# Shaping a minibinder against a SirA family protein

Our target was a SirA family protein from Desulfonatronospira, possibly a single domain of it.

Target sequence: MKLPPRIIADKVVDARGLSCPLPLLKTKKALDSLKSGQTVKIICTDPGSKDHIPDLGLRNGSSFLGMEHSDEDTLSYFIQKD

Starting binder sequence: SLRIFREVADGSLSPEETLRRFRNAQRAIAESDQLRPLSRLLVRNLRKAIPRVEDPGIRAILERDARELADVAQ

A model of the two together, with the target as the first chain:
């Protein structure tokens, strides 16, 4: 997955320490609160999140923008509300 | 069926079995279009189970996750 250019998130969901699929559920709730075009950053430590978070771009009226590593065990995902 | 959301409260489950059933029910919520009502149902049943979970590590996980799921349910 290509890293996006600098993305400024409108909302941050801290899902570190939470197991799949709680990060996905929290992300869906956050997207419900956003306006079209706004972006959420989701911070995860569960490696299973890689299998589920990007798929939100296939539902919930959203688009997966990319992901980045912030340290050894932490992955951040960027999702935009369509 | 709603059985998977109620089964987590079964008093005969080990701590590990309770956590496994909770995770399965959460996954079912993630795949549905009924986020809030199913989350409310699961929280209600999980909270019945938590006092009987003998493993303190698993109980702490369930307590935290019940709080997070309740927030999702709002």
């Amino acid at each position: 997955m290509k890293l996006p250019p600098r993305i400024i998130a409108d909302k941050v969901v801290d899902a570190r320490g939470l197991s799949c699929p709680l990060p996905l559920l929290k992300t869906k709730k956050a997207l419900d609160s956003l306006k079209s075009g706004q972006t959420v950053k989701i911070i995860c430590t569960d490696p299973g999140s890689k299998d589920h978070i990007p798929d939100l771009g296939l539902r919930n009226g959203s688009s997966f923008l990319g992901m980045e590593h912030s340290d050894e065990d932490t992955l951040s995902y960027f999702i935009q509300k369509d | 069926s709603l059985r998977i959301f109620r089964e987590v409260a079964d008093g005969s489950l080990s701590p590990e079995e309770t956590l496994r059933r909770f995770r399965n029910a959460q996954r079912a919520i993630a795949e549905s279009d009924q986020l809030r009502p199913l989350s409310r149902l699961l929280v209600r049943n999980l909270r019945k189970a938590i006092p009987r979970v003998e493993d303190p590590g698993i109980r702490a996980i369930l307590e935290r996750d019940a709080r997070e799921l309740a927030d999702v349910a709002q």

Every structure and binding effect you will meet here came from calculation, with nothing measured in the laboratory.

## 1. P37->A

We began near the start of the binder's third helix, with P37->A. The proline had no lasting contact with the target. The result was a large predicted loss, and the variant could not be placed on the target reliably. Contacts did not explain this, though the proline's rigid ring may have helped set the local backbone shape.

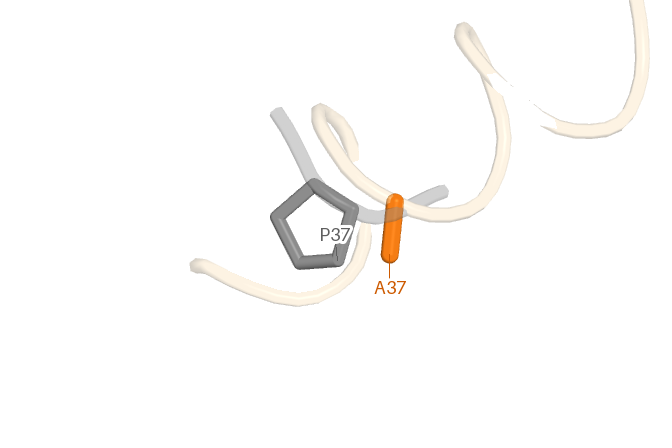
P37->A laid onto the earlier design's pose, with the old side chain gray and the new one orange; target residues, blue in these close-ups, are too distant to appear here. Only one of the repeated predictions is pictured each time, with dashes for its possible hydrogen bonds; some don't hold up in repeat predictions, and the text doesn't count them.

## 2. Q26->M/E31->D

Next came Q26->M/E31->D, both in the binder's second helix. Q26 rested against target P21, while E31 only grazed target R59. Predicted affinity increased greatly, and this variant became the working design.

M26 lay against target P21, L22 and L25, D31 formed a salt bridge with target R59, and binder R27 picked up target P21. A flexible, nonpolar methionine plausibly suited that hydrophobic patch better than an amide did, but we could not divide the credit between the replacements.

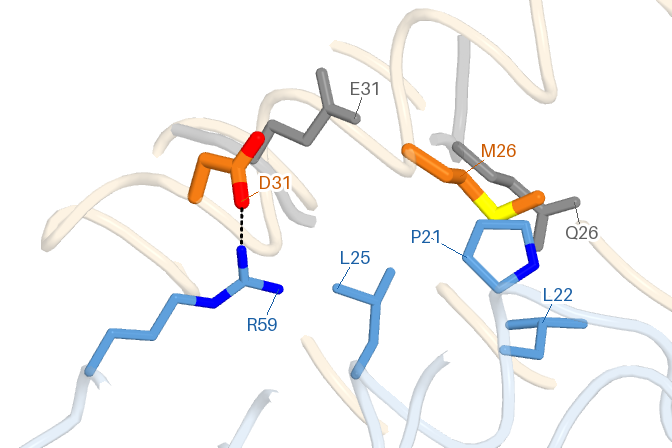
Q26->M/E31->D with target P21, L22, L25 and R59.

## 3. D31->E/I61->T

The variant D31->E/I61->T restored glutamate where the aspartate paired with target R59, and changed a fourth-helix isoleucine that had no steady hold on the target. The calculation strongly disfavored it.

E31 merely brushed target K28, and T61 stayed off the interface. Binder S32 and L35 lost their contacts with target K28, although binder D33 and R36 gained salt bridges. The missing R59 pairing may have mattered, or the polar threonine may have weakened the binder's own packing.

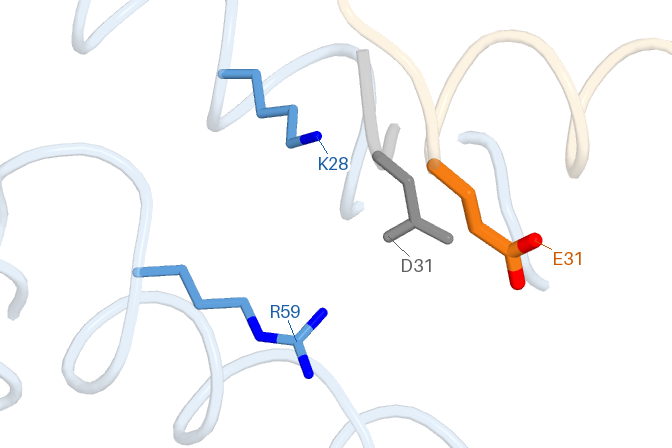
D31->E with target K28 and R59.

## 4. A25->L

With A25->L we enlarged a residue in the binder's second helix that made no regular contact with the target. This ranked worse than the working design. The leucine did not engage the target either, so the interface offered no explanation. Perhaps the extra bulk crowded the binder's own helices.

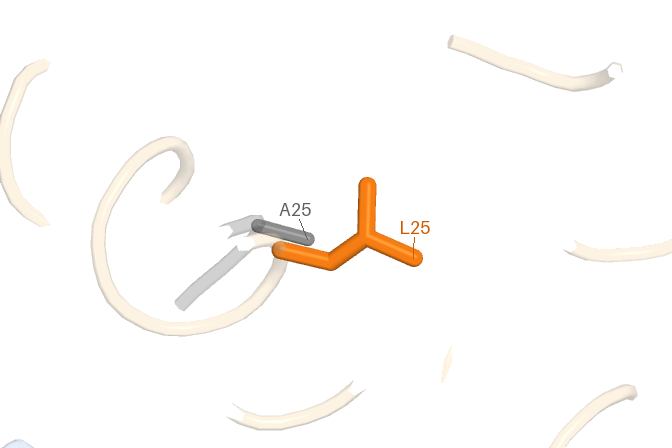
A25->L, with no target residue near enough to show.

## 5. I29->F/A30->R

Now consider two neighbors in the second helix, I29->F/A30->R. Binder I29 sat against target L25, and A30 lightly touched target L24, L25 and K28. Together the replacements brought a large predicted loss, with no dependable binding geometry. The phenyl ring may not have fitted, or the arginine may have put bulk and positive charge too near target K28.

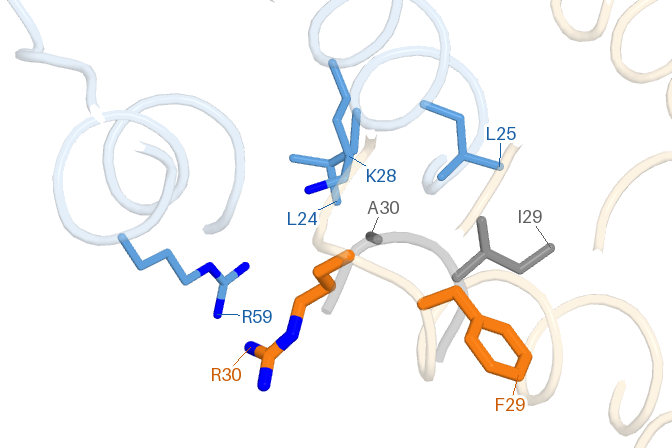
I29->F/A30->R laid onto the earlier design's pose, with target L24, L25, K28 and R59.

## 6. I29->D/R64->N

In I29->D/R64->N, the isoleucine against target L25 changed along with a fourth-helix arginine that hydrogen-bonded to the backbone of target G17. This variant ranked far worse, and its position on the target was uncertain. Putting a carboxylate against a leucine was a likely cost, since charged groups give up water reluctantly, but the asparagine could have contributed too.

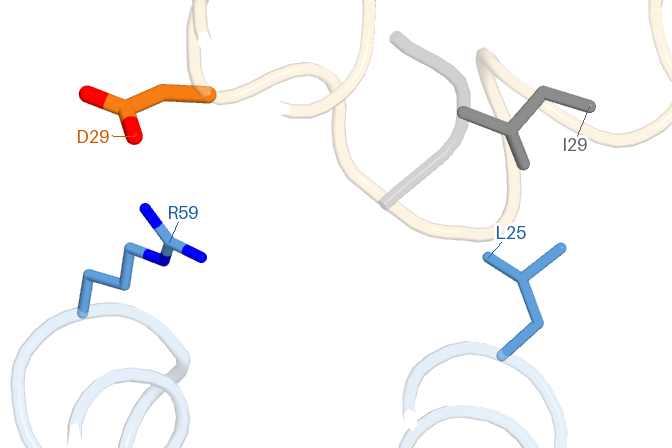
I29->D laid onto the earlier design's pose, with target L25 and R59.

## 7. A30->E/D71->E

The pair A30->E/D71->E introduced glutamates into the second and fourth helices. Binder A30 skimmed target L24, L25 and K28, while D71 shared a backbone hydrogen bond with target K29. Predicted affinity decreased sharply.

Yet E30 lay against target L24 and made a backbone hydrogen bond with target K28, while E71 kept the K29 bond and added a salt bridge to target K26. Those contacts did not account for the loss. One possibility was the cost of partly burying a charge beside L24.

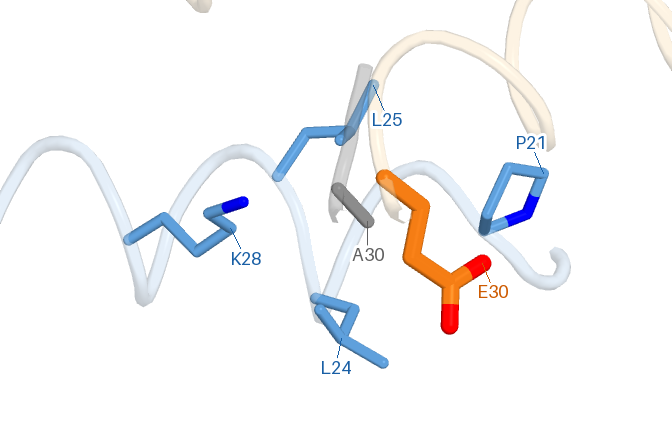
A30->E with target P21, L24, L25 and K28.

## 8. D65->N

D65->N exchanged an acid for its amide in the binder's fourth helix, where the aspartate leaned on target L22. The calculation disfavored the replacement. N65 still touched that leucine, so the contacts left the result unexplained. With the shape nearly unchanged, the negative charge may have been what counted, perhaps within the binder itself.

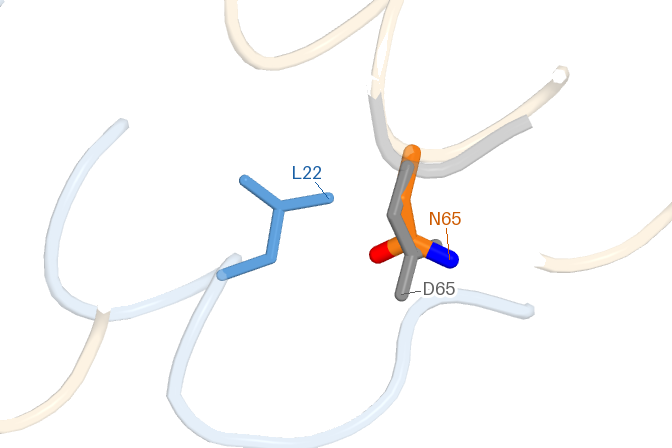
D65->N with target L22.

## 9. D31->P/R64->Y

D31->P/R64->Y altered two polar contacts, binder D31's salt bridge to target R59 and binder R64's hydrogen bond to the target G17 backbone. We saw a large predicted loss.

P31 only grazed target K28 and N60, while Y64 settled against target L18. Both polar interactions were gone. Proline also lacks the backbone NH that a helix uses, so it may have distorted the end of the second helix, though its effect was not isolated.

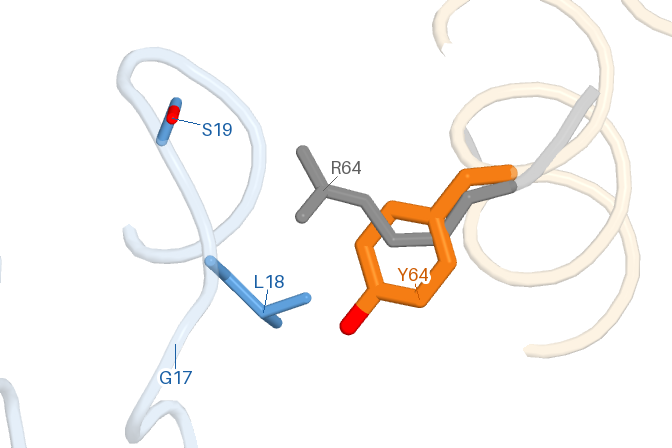
R64->Y with target G17, L18 and S19.

## 10. R27->W

Back in the second helix, R27->W replaced an arginine that rested on target P21. This gave a predicted gain, and the variant took over as the working design.

The tryptophan spread across target C20, P21, L24 and H52. Elsewhere, salt bridges appeared between binder R36 and target D32, and between binder D71 and target K29. The broad indole ring probably covered this largely nonpolar surface better than a slender, charged arginine could.

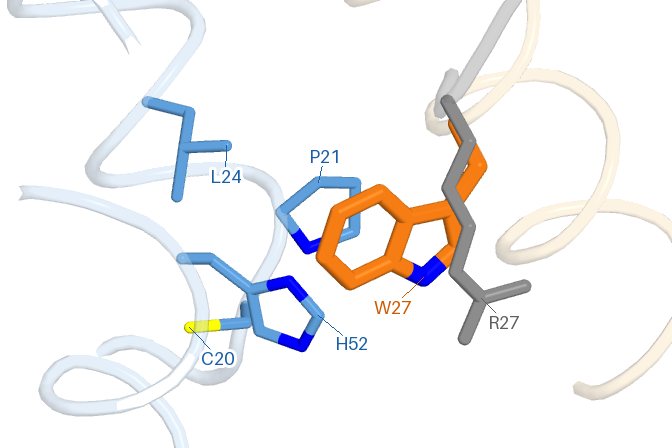
R27->W with target C20, P21, L24 and H52.

## 11. I29->Y

I29->Y changed only the binder isoleucine that met target L25. The variant ranked far below the working design and had no trustworthy placement on the target. This time the effect belonged to position 29 alone. Taken with the phenylalanine and aspartate variants, it suggested a site that needed a compact, nonpolar side chain.

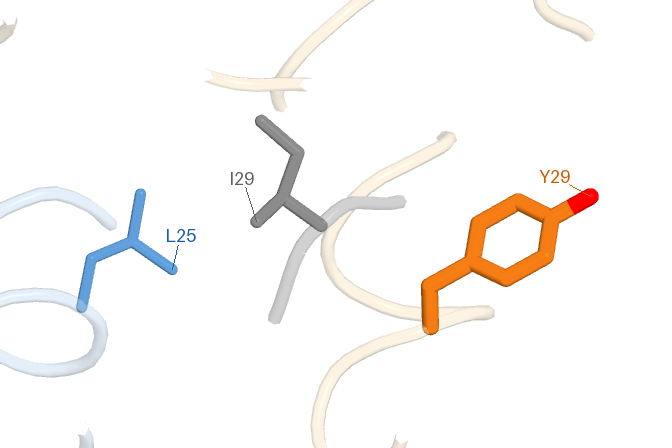
I29->Y laid onto the earlier design's pose, with target L25.

## 12. I29->L/L69->F

What about I29->L/L69->F? Binder I29 bore on target L25, while L69, in the fourth helix, only just reached target L22 and L25. The calculation came out strongly against the pair.

F69 pressed against both target leucines, but L29 had no stable target contact. Binder M26 and L35 also lost target L25, and L35 lost target K28, which binder D31 now paired with. The ring may have displaced its neighbors, or isoleucine's particular branching may have been needed at 29.

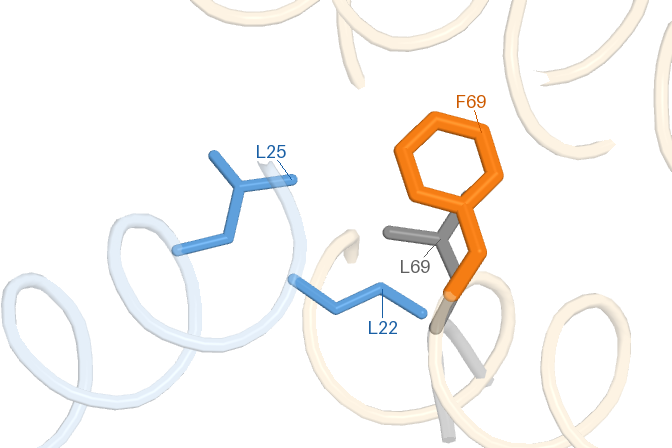
L69->F with target L22 and L25.

## 13. S32->E

S32->E took us to the loop between the binder's second and third helices, where the serine had a backbone hydrogen bond with target K28. Predicted affinity fell steeply, and no convincing complex emerged. A glutamate near a lysine might sound attractive, but target D32 was also nearby. Charge repulsion, or a loop that needed a small residue, could have been responsible.

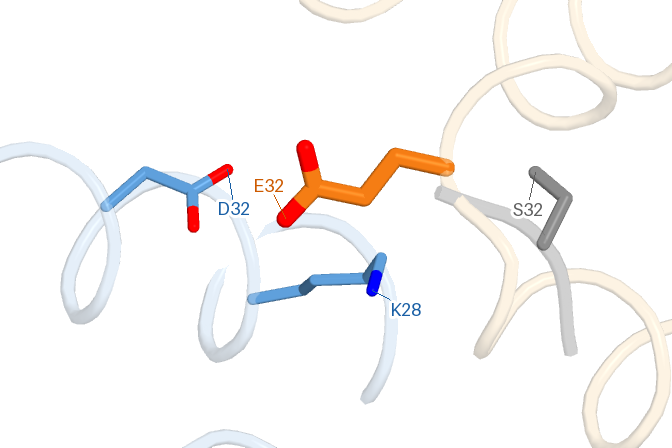
S32->E laid onto the earlier design's pose, with target K28 and D32.

## 14. M26->V

M26->V shortened the second-helix side chain that spanned target P21, L22 and L25. The outcome was a predicted loss.

Valine kept P21 and L25 but missed L22. Binder W27 also lost target C20, L35 lost target K28, and R36 lost its salt bridge to target D32. Being hydrophobic was apparently not enough, and methionine's reach probably helped seat the helix.

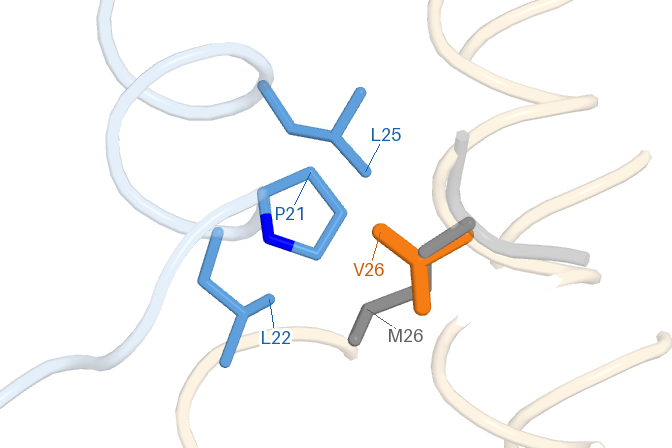
M26->V with target P21, L22 and L25.

## 15. R23->I/L69->W

R23->I/L69->W involved two residues with only glancing contacts, binder R23 in the second helix with target S19 and P21, and binder L69 in the fourth with target L22 and L25. The variant ranked much worse and could not be positioned with confidence. As with phenylalanine, an aromatic ring at 69 may have been too bulky, but each ring had arrived with another replacement.

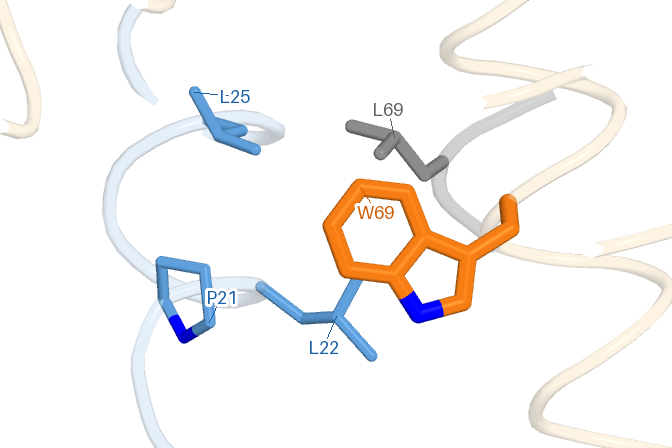
L69->W laid onto the earlier design's pose, with target P21, L22 and L25.

## 16. D31->Y

We returned to the end of the second helix with D31->Y. In the current working design, the aspartate made only faint contact with target R59. Predicted affinity decreased.

Y31 lay against target L24 and hydrogen-bonded to target H52, and binder D33 gained a salt bridge with target K28. However, binder L35 came away from target L25, K28 and K29. The new contacts seemed to come at the expense of the third helix's fit.

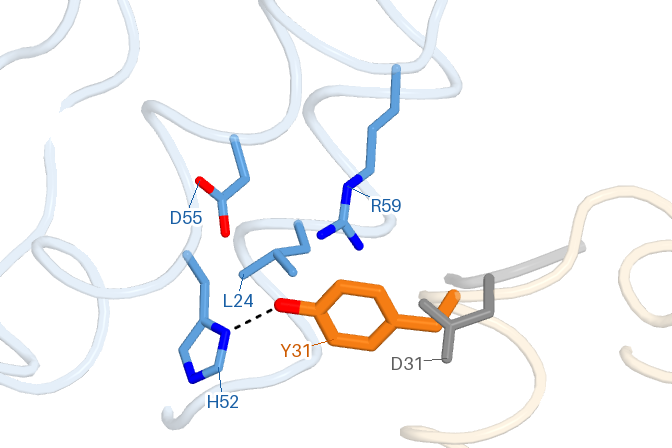
D31->Y with target L24, H52, D55 and R59.

## 17. I4->P/M26->Q

I4->P/M26->Q put proline at a first-helix position with no consistent target contact, and restored glutamine where methionine covered target P21, L22 and L25. The combination was disfavored by the calculation.

P4 remained off the interface, and Q26 touched target P21 and L24 but neither L22 nor L25. Binder W27 lost target C20, and D71 lost its salt bridge to target K29. This fitted a preference for a long nonpolar residue at 26, although the proline could also have disturbed its helix.

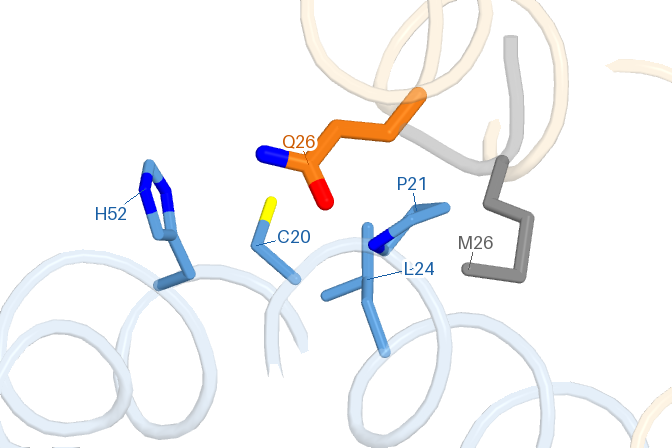
M26->Q with the old binder laid onto the new pose, showing target C20, P21, L24 and H52.

## 18. R64->T

R64->T replaced the fourth-helix arginine that hydrogen-bonded to the target G17 backbone and lay along target L18. Predicted affinity was essentially unchanged, and we kept the working design.

T64 had no persistent target contact, and binder D65 lost target L22, while binder D71 gained a salt bridge with target K26. Either the arginine contributed little or the new pairing compensated. This hinted that the earlier losses involving position 64 owed more to the accompanying replacements.

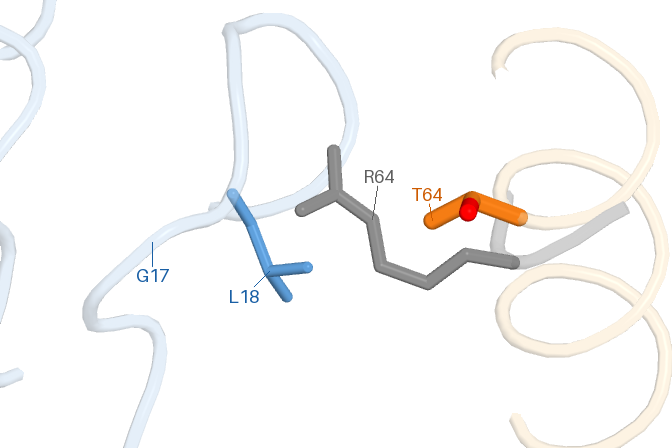
R64->T with target G17 and L18.

## What the predictions favored

The best design overall was variant 10, which carried Q26->M/R27->W/E31->D. It ranked far better than the start, with a confidently predicted interface.

Final binder sequence: SLRIFREVADGSLSPEETLRRFRNAMWAIADSDQLRPLSRLLVRNLRKAIPRVEDPGIRAILERDARELADVAQ

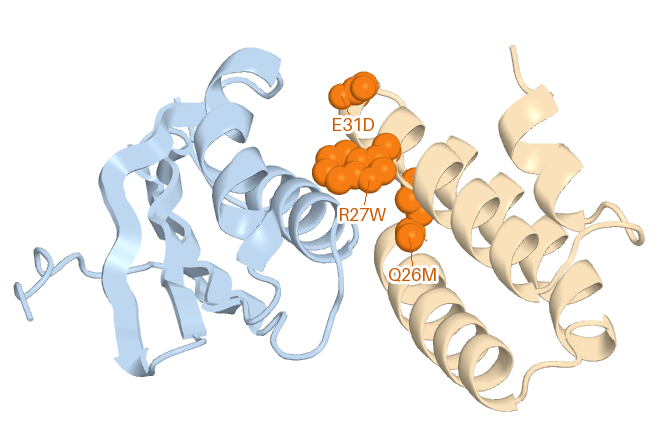
The final complex, with the target pale blue, the binder pale orange and the side chains that differ from the start as orange spheres.

So what did this target want? Above all, the predictions favored well-fitted nonpolar side chains from the binder's second helix. That meant a long, flexible methionine at 26 across target P21, L22 and L25, a broad tryptophan at 27 over target C20, P21, L24 and H52, and isoleucine at 29 against target L25.

Around that center, the favored design kept small residues, A30 and S32, making backbone hydrogen bonds with target K28, and D31 between them, which ranked above tyrosine. In the third helix, binder L35 covered target L25, K28 and K29, and R36 paired with target D32. In the fourth, the binder's acidic E68 and D71 paired with target K26 and K29 respectively, V72 met target L25 and K26, and D65 lay against target L22. Binder R64 touched the target but appeared replaceable.

Single replacements in the binder argued against tyrosine at 29 or 31, valine at 26, glutamate at 32 and asparagine at 65. Even away from the interface, the calculation preferred keeping P37 and A25. Long charged residues at 30 and aromatic rings at 69 were suspect, though only tried in pairs. Finally, new contacts alone did not bring a predicted gain, particularly when the binder's existing contacts around target L25 and K28 gave way.